# Side-chain edits in a minibinder against an XRE-family regulator

## The starting design

The starting design is an 88-residue minibinder that lays its first strand along a strand of its target, the XRE-family helix-turn-helix domain of a DNA-binding transcriptional regulator from Bacillota. All structures and outcomes here are model predictions, and experiments might show different effects on binding.

Target sequence: MRKPKHWGEKMIRELVLYIKSERMAQSLTMGELALKSGVSQKHISNIENKKVMPTIETLQKLARALGFDIALQVKVRKYSKKKDG

Starting binder sequence: GKSAVEILKESGLPVELRVYLRRKGSKDPSNPVFFREEFGNALELLEYLKEIPDLKNFFKKNGGYSPSSDDNEKEAEKIIKAIQEELQ

Predicted structure:
Amino acid sequence: MRKPKHWGEKMIRELVLYIKSERMAQSLTMGELALKSGVSQKHISNIENKKVMPTIETLQKLARALGFDIALQVKVRKYSKKKDG
Amino acid sequence: GKSAVEILKESGLPVELRVYLRRKGSKDPSNPVFFREEFGNALELLEYLKEIPDLKNFFKKNGGYSPSSDDNEKEAEKIIKAIQEELQ
Repeated sequence: MRKPKHWGEKMIRELVLYIKSERMAQSLTMGELALKSGVSQKHISNIENKKVMPTIETLQKLARALGFDIALQVKVRKYSKKKDG
Repeated sequence: GKSAVEILKESGLPVELRVYLRRKGSKDPSNPVFFREEFGNALELLEYLKEIPDLKNFFKKNGGYSPSSDDNEKEAEKIIKAIQEELQ
């Protein structure tokens, strides 16, 4: 129900789908992922069944349990001519 | 010293924010990208993060960085630290 946050809804849904697919590819149950990640099995189920929108921090715990890390990259672009003055 | 806002104002170059998953120990840039957004400058990125508590909190805790050998890595580091300081 968090209507003010539209920037990340597509990103979060795509991350959830990727993480679910990876859990299944590693043959892990939701209970096994819960033990590895420290995220409750109920919360994982709610995430995977689209009952809640998780925070990025929760997704980071799940990702790390599966051997991944969520990373933010800030890249400065080179093509601005204003830096010369 | 300069304040964090002054540092961000002095960096007039466009910035890009990416969110991706990487395998632990991998620096492979081909990892899946789940979000990519370009901002006209670092101040625009700061204002964007302020409006999104989840991303703001993640940025504060984990930082942003690139293992890239990009020539602008030092400038990006300054921007990241200044943004983290302002997000206090």

Binder residues from P14 to K24 form a ladder of backbone hydrogen bonds with the target between G67 and R77. The binder's V19, L21, F34 and F35 cover a patch formed by target M11, L15 and Y18, while its third helix rests on target W7, I56 and L72. Each design edits the baseline, meaning the best binder so far, and is compared with it.

## P53Y/D71Q

P53, in the binder's third helix, has no lasting target contact, and the loop residue D71 only grazes target K78. Predicted binding is essentially unchanged, so the baseline stays. Neither new side chain engages the target, which suggests that both positions are peripheral.

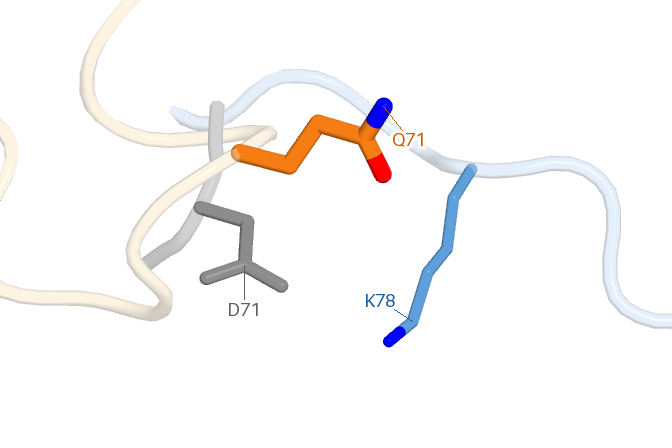
D71Q near target K78, with the old side chain in gray, the new one in orange and target residues in blue. Here and below, any dashes link polar atoms that lie close in one sampled model; only those that persist from model to model count as bonds in the text.

## L17E/E75D

L17, on the first strand, brushes target L72, Q73 and V74; E75, in the fourth helix, lies against target V76. The result is a predicted loss, and the edits are dropped. D75 still meets V76, while E17 packs against L72. Placing a carboxylate in such nonpolar surroundings is a plausible cost, though the shortening at position 75 may contribute.

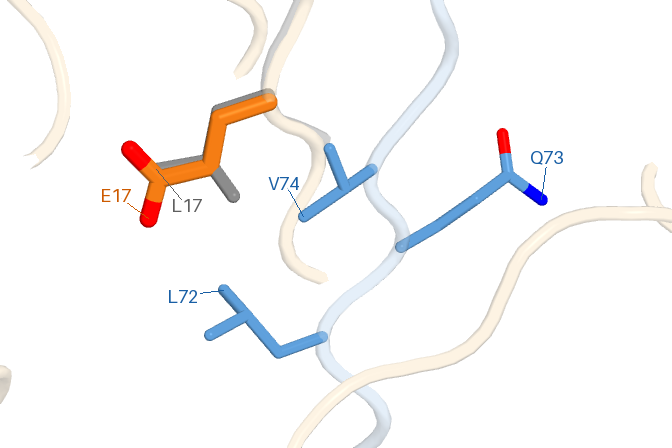
L17E beside target L72, Q73 and V74.

## R22E/I79A

R22 pairs with target D69 through both its backbone and a salt bridge, and rests on target A71. I79, in the fourth helix, skims target V76. The modelled interface holds level and the baseline stands. E22 keeps only the backbone bond, and A79 has no stable contact. Since even charge reversal is tolerated here, the salt bridge appears dispensable.

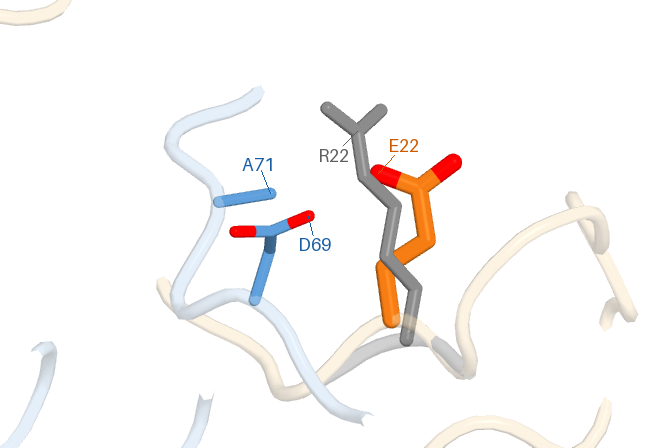
R22E with target D69 and A71.

## E16S/K24E

E16 makes a backbone hydrogen bond to target K75. K24, just past the first strand, bonds likewise to target G67 and packs against it. This design is expected to be a stronger binder and becomes the baseline. S16 and E24 make the same contacts as their predecessors, so the contacts neither explain the gain nor show which edit supplies it.

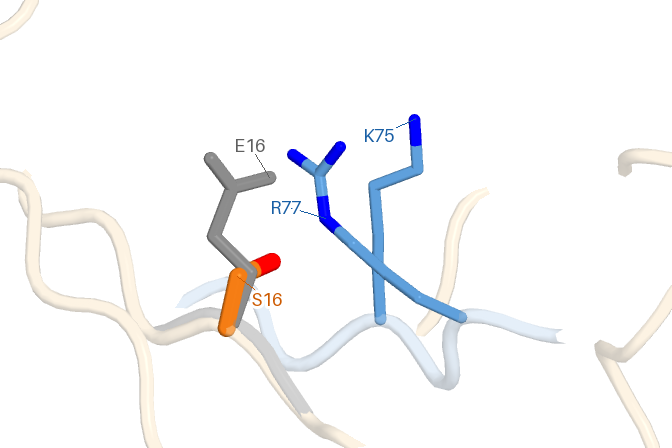
E16S near target K75 and R77.

## F34Y/N72D

On the second strand, F34 covers target E14, L15 and Y18. The loop residue N72 hydrogen-bonds to the backbone of target V76. The modelled interface deteriorates, and neither edit is kept. Y34 trades Y18 for target M11, while D72 loses the V76 bond and meets only K78. Aspartate lacks asparagine's amide donor, a likely cost, but the shifted ring could also matter.

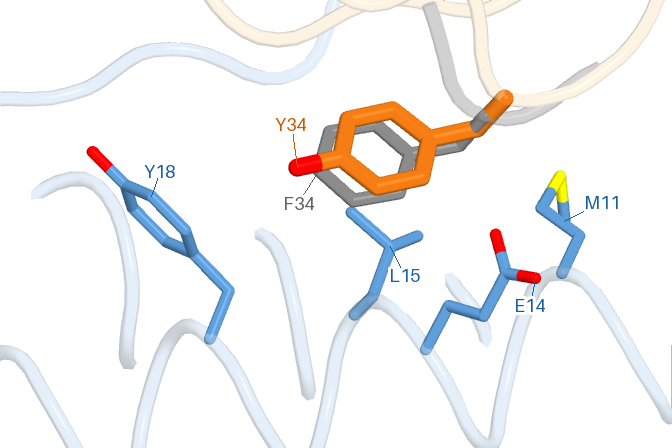
F34Y against target M11, E14, L15 and Y18.

## I52A/F58Y

The loop residue I52 touches target W7, and F58, in the third helix, sits among target I56, E57, Q60, I70 and L72. No clear change in binding is predicted, so the baseline is retained. A52 still reaches W7. Y58 preserves the ring's packing and adds hydrogen bonds to Q60 and the I70 backbone, a benefit that the smaller residue at 52 might offset.

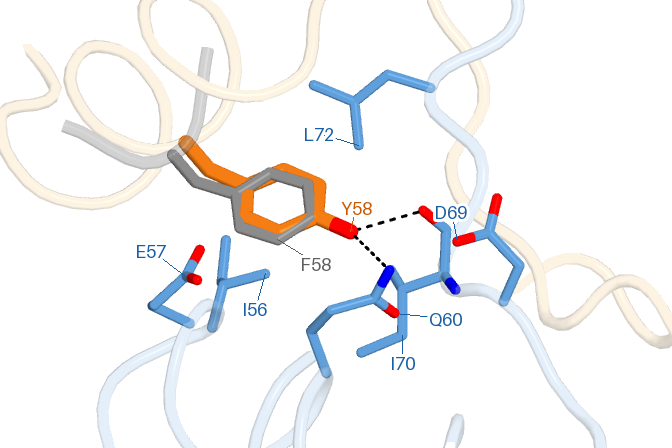
F58Y among target I56, E57, Q60, I70 and L72.

## E38Q/P67T

E38, on the second strand, forms a salt bridge with target R77, and the loop residue P67 leans on target Q73 and K75. A weaker binder is expected, and the pair is discarded. Q38 only grazes R77. T67 exchanges its packing for a hydrogen bond to Q73, while binder Y65 loses its own bond to that residue. Either the missing charge or a looser loop could be responsible.

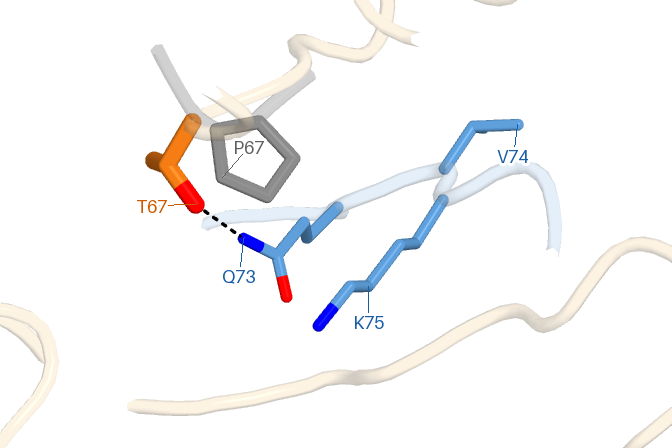
P67T beside target Q73, V74 and K75.

## Y20M/F58Y

Y20, on the first strand, bonds to the backbone of target A71 and packs against Q73; F58 occupies its site between target I56, Q60 and I70. The pair brings a predicted gain and is carried forward as the baseline. M20 keeps the tyrosine's contacts, Y58 again bonds to Q60 and the I70 backbone, and binder K61 now packs against target E57. The hydroxyl seems well suited to this partly polar site, but F58Y gave no net gain alongside I52A, so the credit cannot be assigned to it alone.

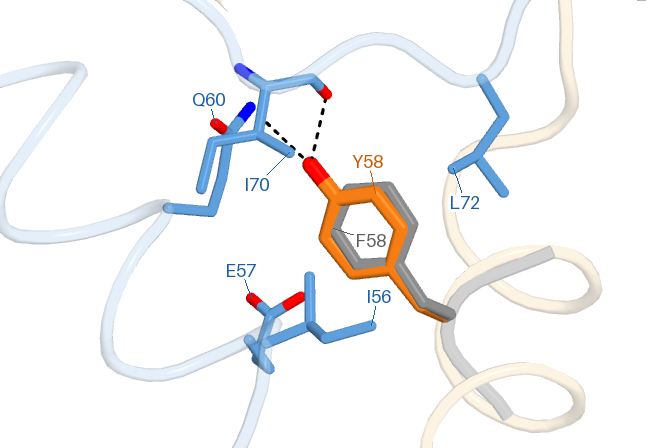
F58Y with target I56, E57, Q60, I70 and L72.

## R22K/S68A

R22 holds its salt bridge to target D69, whereas the loop residue S68 makes no persistent contact. Predicted binding stays about the same, as does the baseline. K22 retains the backbone bond and the packing on target A71 but forms no salt bridge, further suggesting that this charge pair adds little. A68 remains uninvolved.

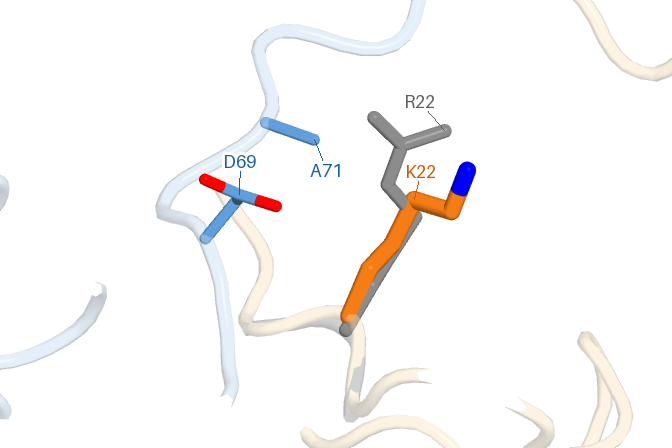
R22K next to target D69 and A71.

## R22K/N72H

The same edit opposite target D69 is combined with replacement of N72, which packs on target V76 and bonds to its backbone. The predicted loss is large, and the design is set aside. K22 behaves as before, but H72 leaves V76 for target K78, and binder L13, V19 and I52 lose packing contacts. Because R22K was tolerated with S68A, N72H is the likelier cause; like aspartate, histidine fails to reproduce the asparagine's bond.

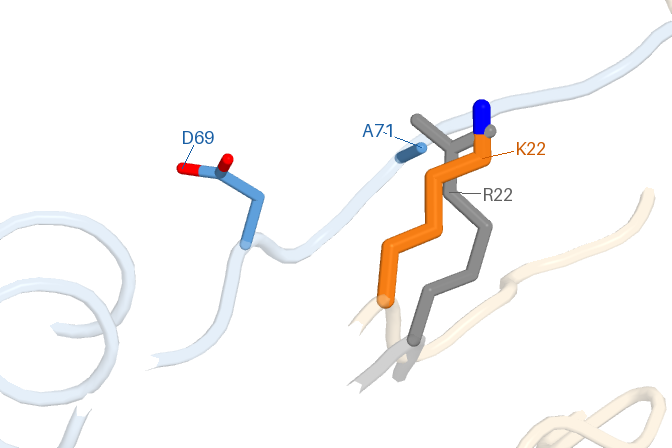
R22K facing target D69 and A71.

## R22K/G64A

R22, paired with target D69, changes this time alongside G64, a loop residue at the fringe of target L72. The modelled interface is neither better nor worse, leaving the baseline in place. K22 again lacks the salt bridge, A64 packs against L72, and binder E24 loses its packing on target G67. There seems to be room for a methyl group at 64, without evident reward.

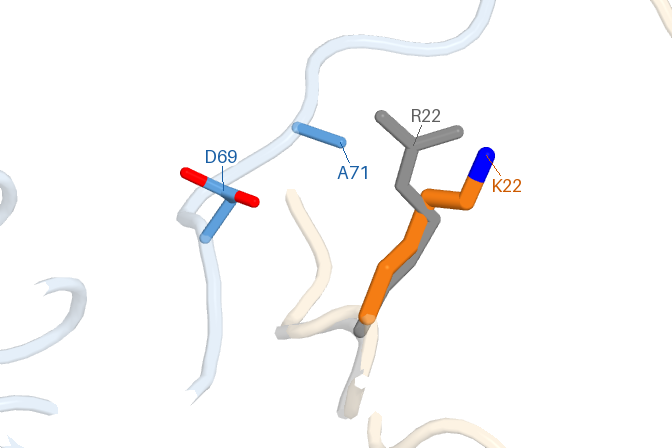
R22K alongside target D69 and A71.

## E24P/Y65R

E24 makes a backbone bond to target G67. The loop residue Y65 lies over target A71, L72 and Q73, with backbone bonds to L72 and V74 and a further bond to Q73. This design is expected to bind more weakly and is not adopted. Both new residues lose their hydrogen bonds and keep only glancing contact. Proline has no backbone NH to donate, and arginine may seat the loop less well than an aromatic ring, so both edits are plausible causes.

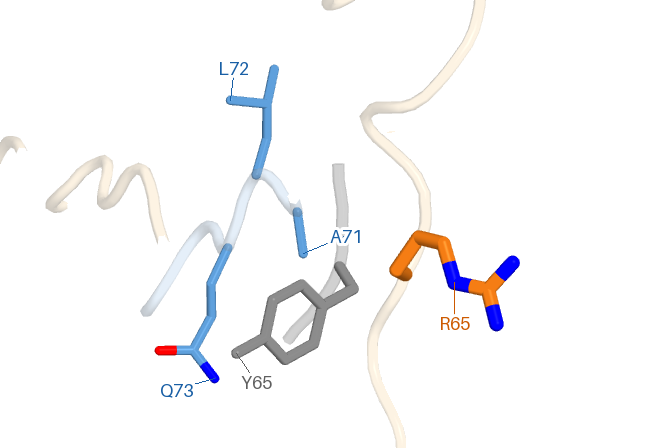
Y65R near target A71, L72 and Q73.

## L55W/Y65H

L55, in the third helix, fits against target W7 and L72, while Y65 bonds along the target strand from L72 to V74. The modelled interface deteriorates sharply, and the baseline is unchanged. W55 leaves W7 and reaches target M11, I12 and I56; H65 has no stable contact, and binder V15 and L21 lose some packing. The bulky indole may wedge the surfaces apart, although losing the tyrosine's network could account for much of the damage.

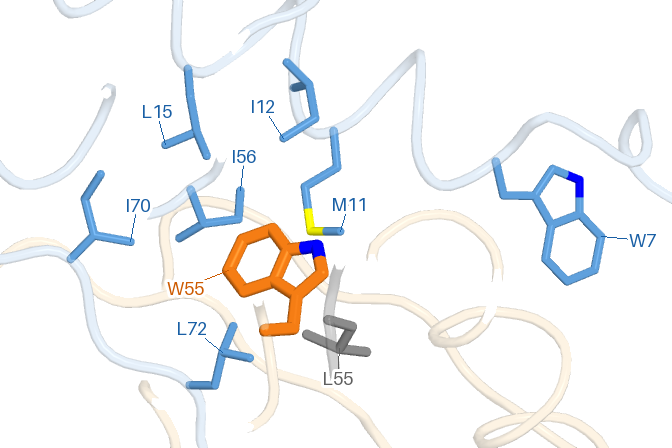
L55W among target W7, M11, I12, I56 and L72.

## R18P/I52L

R18, midway along the first strand, bonds to the backbone of target Q73, and I52 rests on target W7. A much weaker binder is expected, so neither edit survives. P18 keeps a backbone bond and packs on Q73 and K75, and L52 still meets W7, but binder K61 and N62 lose contacts with target E57. Proline fits poorly within a paired strand and is the more probable cause, though it is not tested alone.

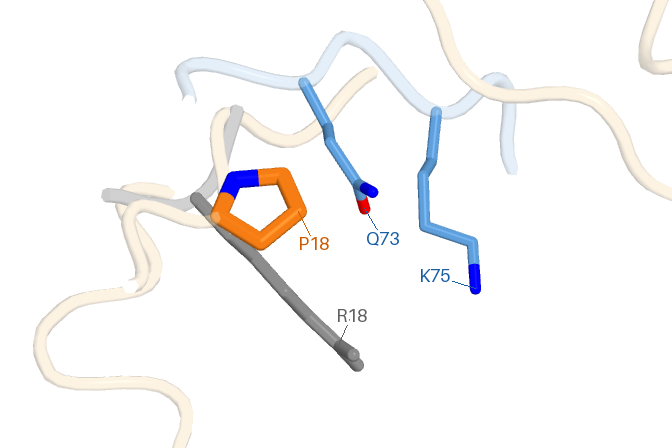
R18P opposite target Q73 and K75.

## M20F/A76L

M20 bonds to the backbone of target A71 and packs on Q73. A76, in the fourth helix, lies just within reach of target V74 and V76. The outcome is a predicted loss, and the edits are rejected. F20 reproduces the methionine's contacts. L76 presses on target K75 and V76, while binder V15 loses its packing on V76 and N72 its bond there. Crowding by leucine is a reasonable inference, though a ring at 20 may also be less favorable.

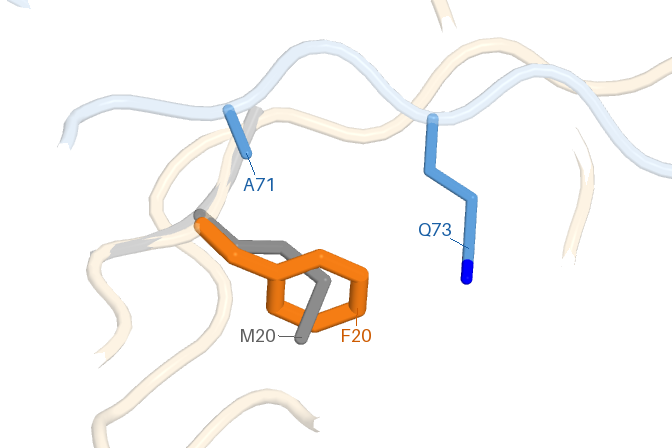
M20F beside target A71 and Q73.

## R23A/L55F

R23, at the end of the first strand, forms a salt bridge with target E22 and packs on F68; L55 contacts target W7 and L72. The modelled interface deteriorates, so the baseline remains. A23 keeps F68 but loses the bridge, and F55 gives up L72 for target M11 and I56. As with tryptophan, an aromatic ring may be too large for the leucine's site, though the truncated arginine could share the blame.

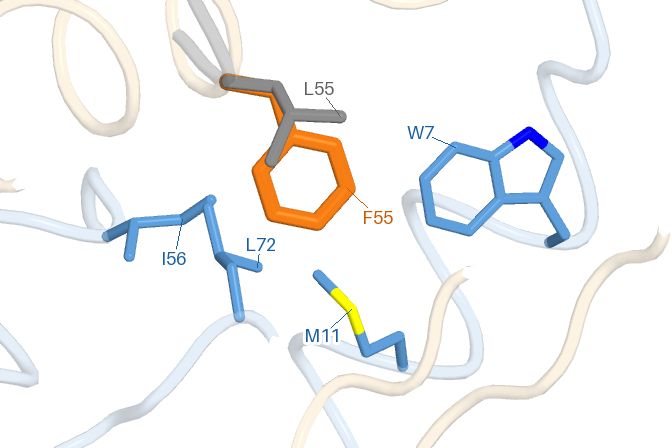
L55F with target W7, M11, I56 and L72.

## L17F/R23Q

L17 lightly contacts target L72, Q73 and V74, and R23 engages target E22 and F68. Predicted binding shows no appreciable change, and the edits are not carried forward. F17 packs on L72, apparently suiting this nonpolar spot better than glutamate did. Q23 keeps F68 without the salt bridge, which hints that L55F was the costlier edit in the preceding design.

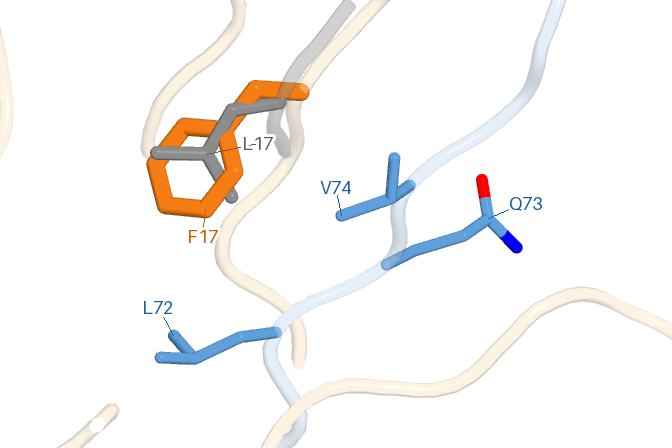
L17F against target L72, Q73 and V74.

## What this target wants from a binder

The best design overall carries E16S/Y20M/K24E/F58Y. It is expected to be a far stronger binder than the starting design, and its interface is modelled with confidence.

Final binder sequence: GKSAVEILKESGLPVSLRVMLRREGSKDPSNPVFFREEFGNALELLEYLKEIPDLKNYFKKNGGYSPSSDDNEKEAEKIIKAIQEELQ

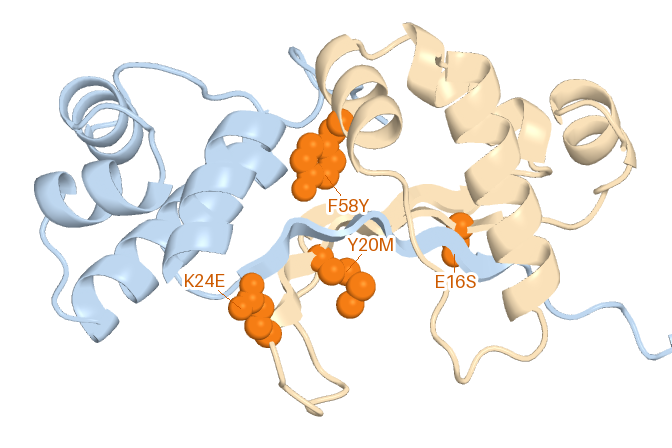
The final complex, with the target in pale blue, the binder in pale orange and side chains that differ from the start as orange spheres.

The predictions favor an unbroken strand pairing from binder P14 to E24, with serine at 16, methionine at 20 and glutamate at 24 in the best combination. Nonpolar side chains at binder 19, 21, 34, 35 and 59 cover the target's helical patch and L72. Leucine is the preferred size at 55, and tyrosine at 58 provides both packing and hydrogen bonds to target Q60 and I70. The binder's Y65, P67 and N72 secure the target strand from L72 to V76, and every design replacing one of them is predicted to be weaker.

The salt bridges from binder 22 and 23 appear optional, and positions 53, 68 and 71 seem tolerant. Because the edits come in pairs, the cautions are inferences: the predictions disfavor proline at 18 or 24, a carboxylate at 17, aromatic bulk at 55 and a larger side chain at 76.